Researcher: The target is a cyanobacterial protein with a blue (type 1) copper domain: MVRAKTIVKSLLAVVALTGLAACQTELEVPNDAVSGDGTVDENVMLNTQPTISVAMNAEGREFSLDGDEEANPTLSVPQGSMVEVTFCSTGGTHDWVVDELNVATEQVSDGDECSTVQFTADQVGEFEYYCSVGNHREEGMVGVLIVE

The starting binder is a nanobody: QVQLQESGGGLVQPGGSLRLSCAASGFTFSGYAIGWFRQAPGKEREFVAASNWFETYKNYADSVKGRFTISTDNAKNTVYLQMNSLNSGDTAVYYCAANNNYFSVTPDEGRYDYWGQGTQVTVSS

Structure prediction before any mutation:
């Protein structure tokens, strides 16, 4: 119980890291190096890349979204989104892997800090996400990531 | 600073329709799950509907299924609640709420971190 809630609170830290302030490289510097005649509003445009945050848990042979009991859910994200997956174990040792996108978390055991990975979902398609630990993939610890 | 602002409430006759809007400032909804809740006088606040931004996950309270529709408009960064076939049981203050966990379309109000101030819907003849 406490471990699961601590892992969820690590999600809060991840959210803070992916907050608008941390992702904004152009906070206050206007692009007025141009002669100013172009009234370009680059500052309005540069604060526009939100991260889609996904909190995933694993136990047994199942992935689940945090706070949801559906096993091995299909995840659908729009093409071009920046996706951040925070992955925690609530039982056993697991990871979260998508081969085609070259994404893999660290292996995480129950009681460990969660593992967070980021990727840009720029390749349209349906991809398997799975656990690579032992024989978990063969035993059905897989789901579908849709980029559309 | 994240702010949510509901609009579109008002007085409507039984059987009528209203569309509520929720606009965000200080962030874009595109990374969020968005919920609607309501609170009638003397009652606890209750879940109405939720969706993630691109509408791939949705959840509706049983009392509104088939009558209410949650939807999003990406160009306006706005969430809507279309309410049809309204009855007196729908009279309440309606709140928009946001959860930064994109797929969490939960009825658990404790999972929503940002809340609007509410808009009144009154159904009376």
């Amino acid at each position: 119980m406490v471990r699961a809630k601590t892992i969820v609170k690590s999600l809060l830290a991840v959210v803070a890291l992916t907050g608008l302030a941390a992702c904004q490289t152009e906070l206050e510097v206007p692009n007025d190096a141009v002669s100013g005649d172009g009234t370009v509003d680059e500052n309005v445009m540069l604060n526009t890349q939100p991260t889609i945050s996904v909190a995933m848990n694993a136990e047994g042979r199942e992935f689940s979204l945090d706070g949801d009991e559906e096993a091995n859910p299909t995840l659908s994200v729009p093409q071009g989104s920046m996706v951040e997956v925070t992955f925690c174990s609530t039982g056993g040792t697991h990871d979260w892997v998508v081969d085609e996108l070259n994404v893999a978390t660290e292996q995480v055991s129950d009681g460990d800090e969660c593992s967070t990975v980021q990727f840009t979902a720029d390749q349209v398609g349906e991809f398997e996400y799975y656990c690579s630990v032992g024989n978990h993939r063969e035993e059905g610890m897989v789901g579908v990531l849709i980029v559309e | 600073q994240v702010q949510l602002q509901e609009s579109g409430g008002g007085l409507v006759q039984p059987g009528g329709s209203l569309r509520l809007s929720c606009a965000a400032s200080g962030f874009t909804f595109s990374g969020y799950a968005i919920g609607w809740f309501r609170q009638a006088p003397g009652k606890e606040r209750e879940f109405v509907a939720a969706s993630n931004w691109f509408e791939t996950y949705k959840n509706y309270a049983d009392s509104v299924k088939g009558r209410f529709t949650i939807s999003t408009d990406n160009a306006k960064n706005t969430v809507y609640l279309q309410m049809n076939s309204l009855n007196s049981g729908d009279t309440a203050v309606y709140y928009c709420a946001a959860n930064n966990n994109y797929f969490s379309v939960t009825p658990d109000e404790g999972r929503y971190d940002y809340w609007g101030q509410g808009t009144q819907v009154t159904v009376s003849s």

With each chain numbered sequentially, how does it sit?

Modeller: The structures and binding effects all come from prediction, so they are plausible guesses rather than measurements. In the binder's CDR3, F103 nestles against target V54, L65, L75, S76 and V77. Y102 rests on target I52 and forms a backbone-to-backbone hydrogen bond with S53, while R111 makes a salt bridge with target D66. In CDR2, F54 lies against target P78, T56 meets target S76, and Y57 hydrogen-bonds to the backbone of target T74.

Researcher: Binder S30, in CDR1, grazes target P50 and I52. Is the S30→L variant a weaker or stronger partner?

Modeller: Apparently neither, in the prediction. The pose shifts and leucine settles against target P50, but this seems to add little. The starting design remains the running best.

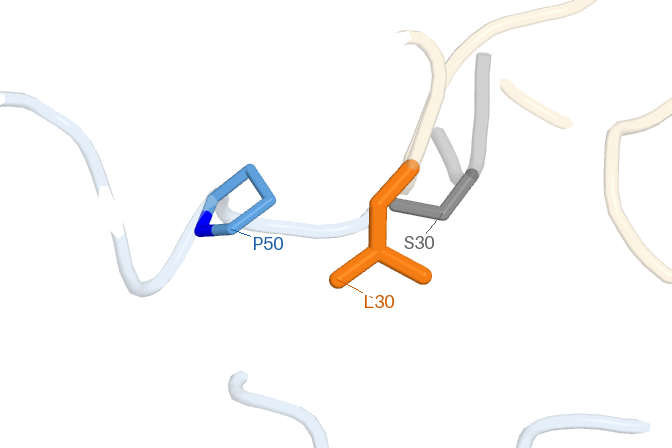
S30→L beside target P50, with the old side chain gray, the new one orange and target residues blue. Dashes in these pictures mark polar contacts in a single prediction; the text counts only contacts that most of the models share.

Researcher: Binder F103 sits against target V54, L65 and L75 through V77. Should F103→D be avoided?

Modeller: Yes, predicted binding drops, and no reliable pose emerges. A small, charged side chain probably suits this largely hydrophobic strand surface poorly.

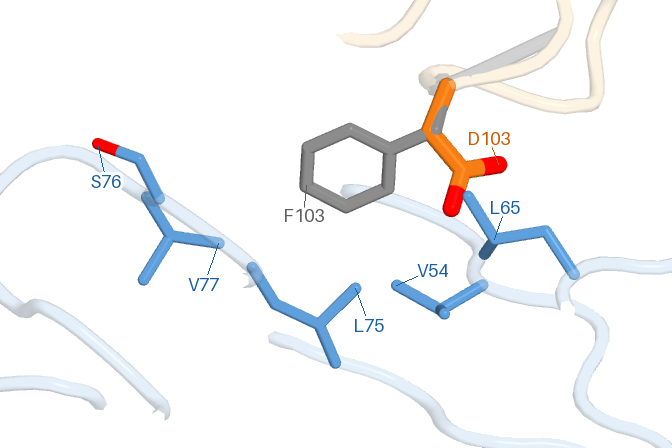
F103→D laid onto the earlier pose, with target V54, L65 and L75 through V77.

Researcher: Binder Y102 contacts target I52 and S53. Does Y102→F disrupt association?

Modeller: Yes, modelled association is disrupted and the placement becomes uncertain. The contacts don't explain this, since phenylalanine keeps both the ring and the backbone.

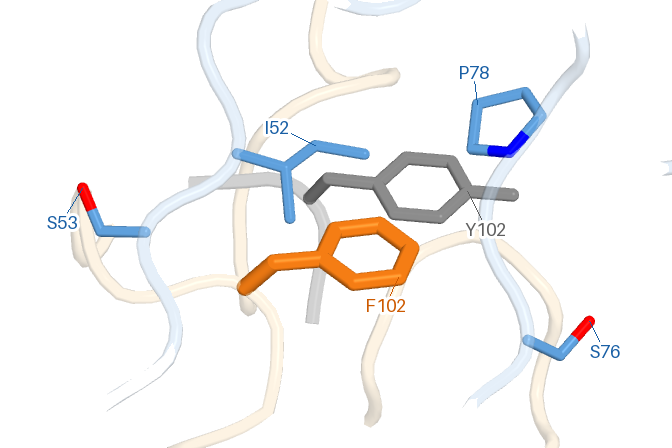
Y102→F with target I52, S53, S76 and P78.

Researcher: Binder N100, in CDR3, just brushes target S53. What would you expect from N100→T?

Modeller: Expect weaker binding, likely. The model finds no convincing arrangement, which so faint a contact doesn't account for.

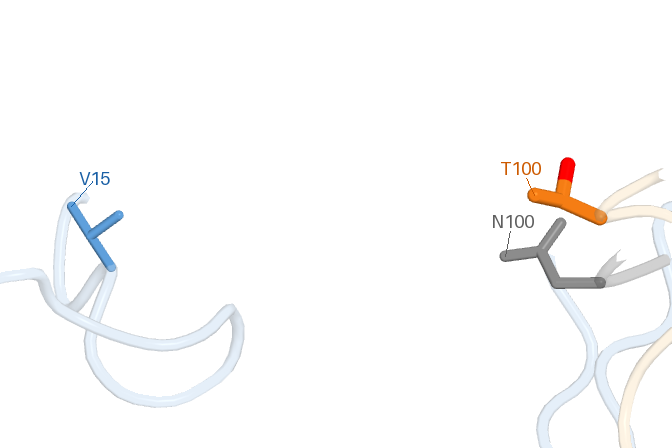
N100→T with target V15.

Researcher: Back at binder Y102, beside target I52 and S53, does Y102→N weaken or strengthen binding?

Modeller: It is predicted to weaken it, leaving the pose unresolved. Neither a bare ring nor a small polar group substitutes, so the whole tyrosine may matter.

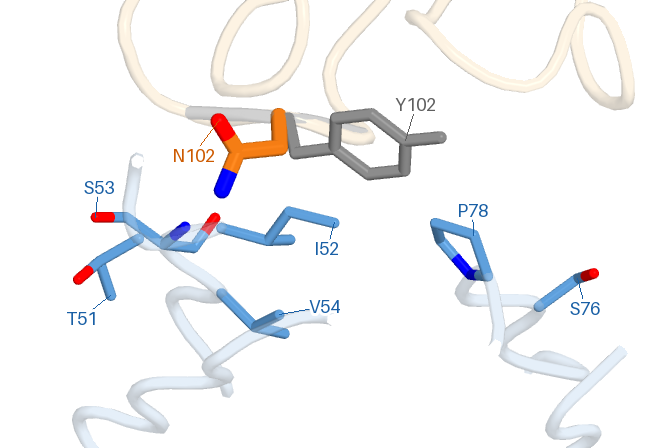
Y102→N laid onto the earlier pose, with target T51 through V54, S76 and P78.

Researcher: Binder F103 covers the patch around target V54 and L75. Is the F103→T variant a weaker or stronger partner?

Modeller: Weaker, the prediction suggests, with no dependable pose. Threonine is probably too short and polar to replace the ring.

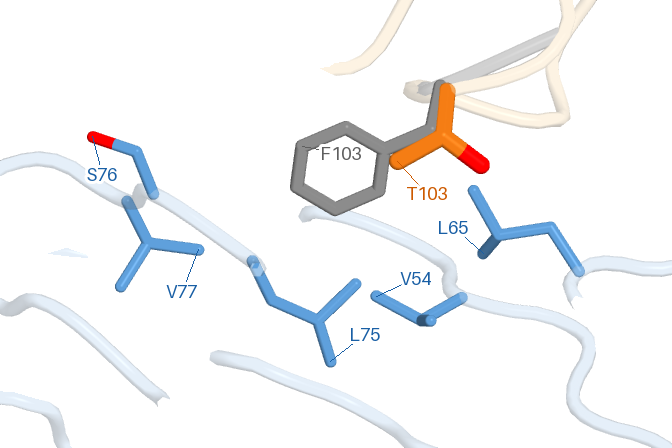
F103→T laid onto the earlier pose, with target V54, L65 and L75 through V77.

Researcher: Binder Y57 bonds to target T74, F103 covers the hydrophobic patch, and R111 pairs with target D66. Should combining Y57→R, F103→Y and R111→K be avoided?

Modeller: Yes, computed binding drops and the docking is uncertain. These mutations all alter existing contacts at once, so none can be singled out.

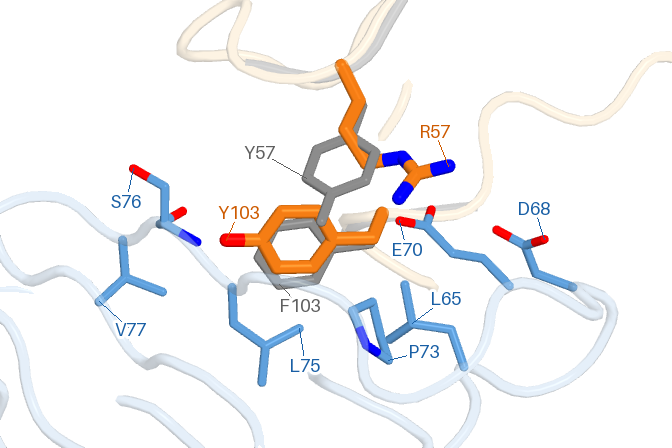
F103→Y and Y57→R laid onto the earlier pose, with target residues including L65, D68, E70 and L75.

Researcher: Binder G31, in CDR1, lightly touches target T51 and I52. Does G31→K disrupt association?

Modeller: Yes, predicted association suffers, and no clear pose remains. Lysine may crowd the target's strand, or the loop may need glycine's flexibility.

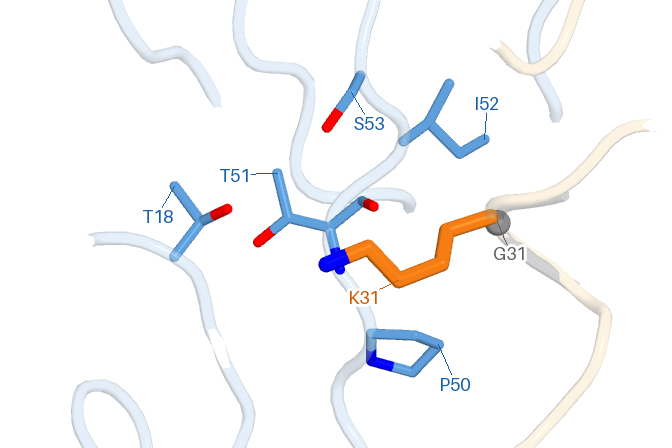
G31→K laid onto the earlier pose, with target T18 and P50 through S53.

Researcher: Binder Y57 hydrogen-bonds to the target's T74 backbone. What would you expect from Y57→L?

Modeller: Expect weaker binding, likely, with the placement in doubt. Leucine has no polar group to offer this loop region of the target, which may explain it.

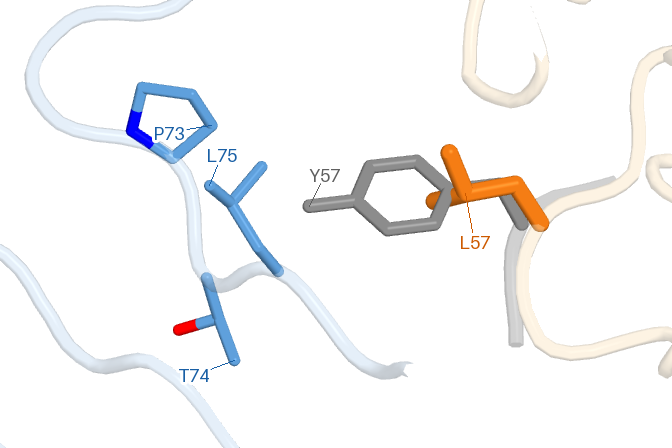
Y57→L with target P73, T74 and L75.

Researcher: Binder T56 meets target S76, Y57 bonds to target T74, and F103 covers the patch. Do T56→S, Y57→R and F103→Y together weaken or strengthen binding?

Modeller: They weaken it in the model, which settles on no pose. Y57→R and F103→Y again appear together, so their effects remain entangled.

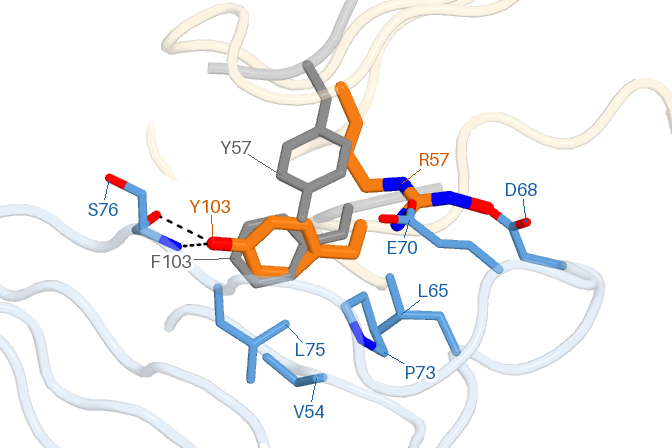
F103→Y and Y57→R with target residues including V54, L65, D68, E70 and L75.

Researcher: Binder T28 has no lasting target contact, N100 brushes target S53, and F103 covers the patch. Is the variant with T28→A, N100→Y and F103→Y a weaker or stronger partner?

Modeller: Weaker, it appears from the prediction, and the pose is unreliable. F103→Y recurs in all these combinations, and its hydroxyl might suit the hydrophobic surface poorly, but it is never isolated.

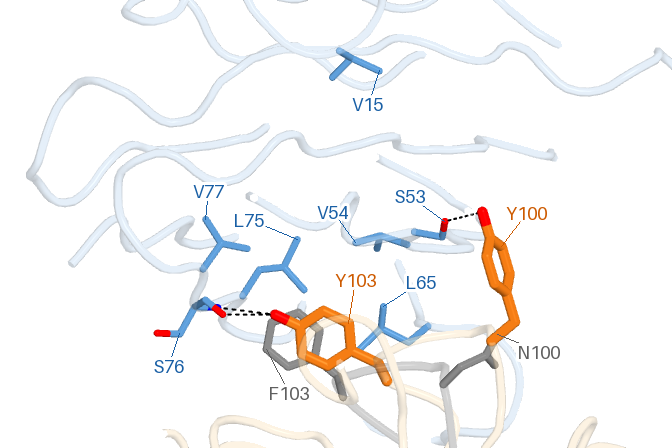
F103→Y and N100→Y with target residues including S53, V54, L65 and L75.

Researcher: Given binder F103's contacts with target V54, L65 and L75 through V77, should F103→V be avoided?

Modeller: Yes, predicted binding drops, with no trustworthy placement. Valine is hydrophobic too, so the patch probably also needs the ring's reach and breadth.

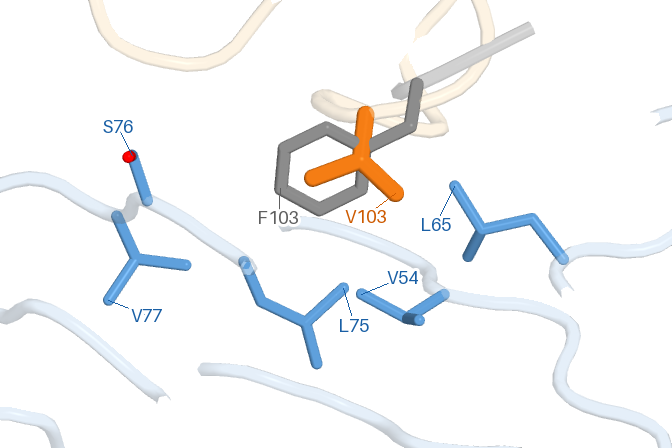
F103→V with target V54, L65 and L75 through V77.

Researcher: Binder N101, in CDR3, skims target S53, V54 and A55. Does N101→Y disrupt association?

Modeller: No, modelled association is promoted. The pose shifts, and tyrosine lies firmly against those same residues, its broad ring probably covering the strand better. This variant becomes the running best.

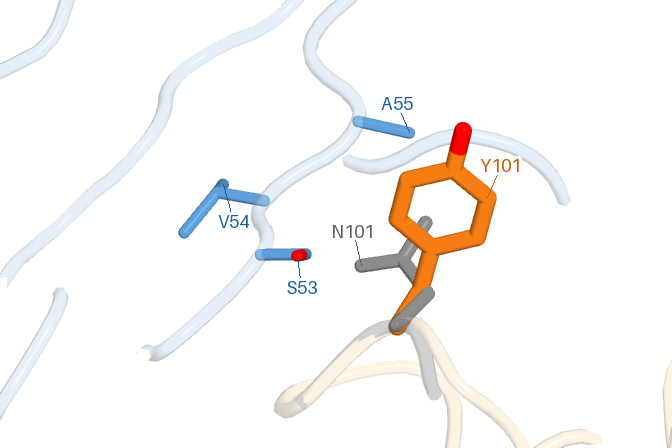
N101→Y with target S53, V54 and A55, the old binder laid onto the new pose.

Researcher: In that pose, binder Y57 rests on target L65. What would you expect from adding Y57→R?

Modeller: Expect stronger binding, probably. The pose moves again, and arginine keeps the L65 contact while forming salt bridges with target D68 and E70. Its long stem and positive tip seem suited to a leucine beside an acidic loop. The earlier variants with Y57→R carried F103→Y and lacked Y101, so they didn't show its own effect. It joins N101→Y in the running best.

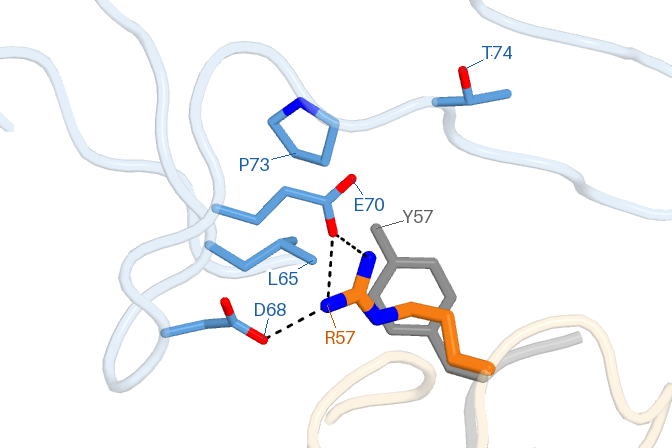
Y57→R with target L65, D68, E70, P73 and T74.

Researcher: Binder F27 makes no stable target contact, S30 grazes target P50, and N100 brushes target S53. Do F27→S, S30→K and N100→T together weaken or strengthen binding?

Modeller: They greatly strengthen predicted binding, and all join the running best. The contacts don't say why: S27 still has no stable partner, and K30 and T100 touch the same residues just as lightly. No single mutation can take the credit. N100→T alone hurt the starting design, so its effect may depend on the other residues present.

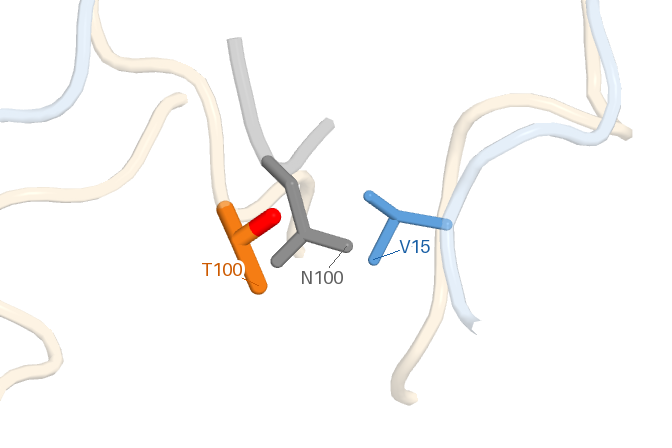
N100→T with target V15.

Researcher: Binder Y101 lies along target S53, V54 and A55. Is the Y101→K variant a weaker or stronger partner?

Modeller: Much weaker, it appears in the model. Lysine still meets target S53 and A55 but loses V54. Like the original asparagine, it probably lacks the flat surface this strand favors. Tyrosine stays.

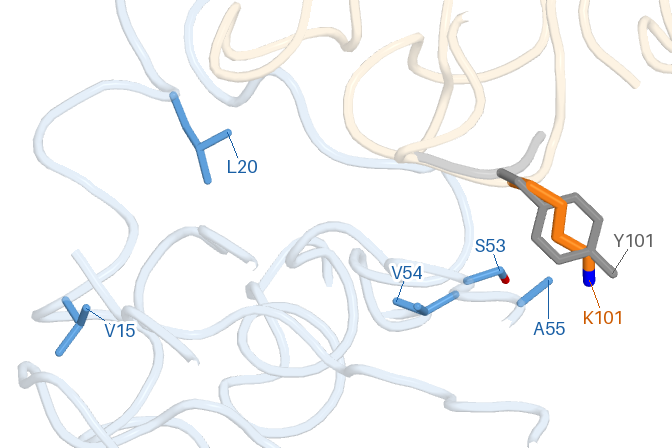
Y101→K with target V15, L20, S53, V54 and A55.

Researcher: Binder F103 still sits against target V54, L65 and L75 through V77. Should F103→R be avoided?

Modeller: Yes, predicted binding falls sharply and no credible pose remains. Arginine is large, but its charge probably clashes with the hydrophobic surroundings.

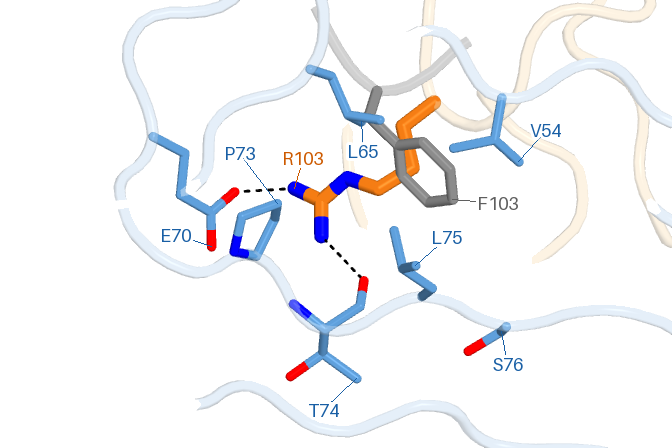
F103→R with target residues including V54, L65, E70, L75 and S76.

Researcher: Which design is best overall?

Modeller: The one carrying F27→S, S30→K, Y57→R, N100→T and N101→Y. It has a confidently modelled interface and is predicted to bind far better than the start: QVQLQESGGGLVQPGGSLRLSCAASGSTFKGYAIGWFRQAPGKEREFVAASNWFETRKNYADSVKGRFTISTDNAKNTVYLQMNSLNSGDTAVYYCAANTYYFSVTPDEGRYDYWGQGTQVTVSS

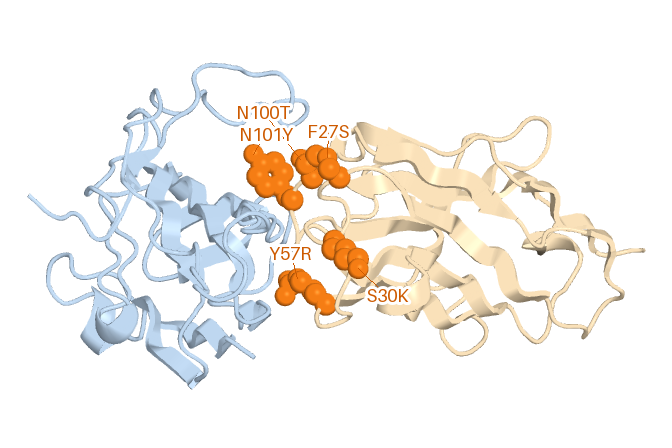
The final complex, with the target pale blue, the binder pale orange and the mutated side chains as orange spheres.

Researcher: What does this target want from a binder?

Modeller: The predictions favor an aromatic stretch of CDR3 against the target's strands: Y101 along S53 through A55, Y102 on I52 with a backbone bond to S53, and F103 on the patch around V54, L65 and L75. They favor positive charge facing the acidic loop, with binder R57 reaching target D68 and E70, and binder R111 paired with target D66. Binder F54 and T56 add packing against target P78 and S76. The binder's S27, K30 and T100 are favored as a set, for unclear reasons.

They argue against small or charged side chains at binder position 103, lysine at 101 and, at least in the starting design, replacing Y102 or putting lysine at 31 or leucine at 57.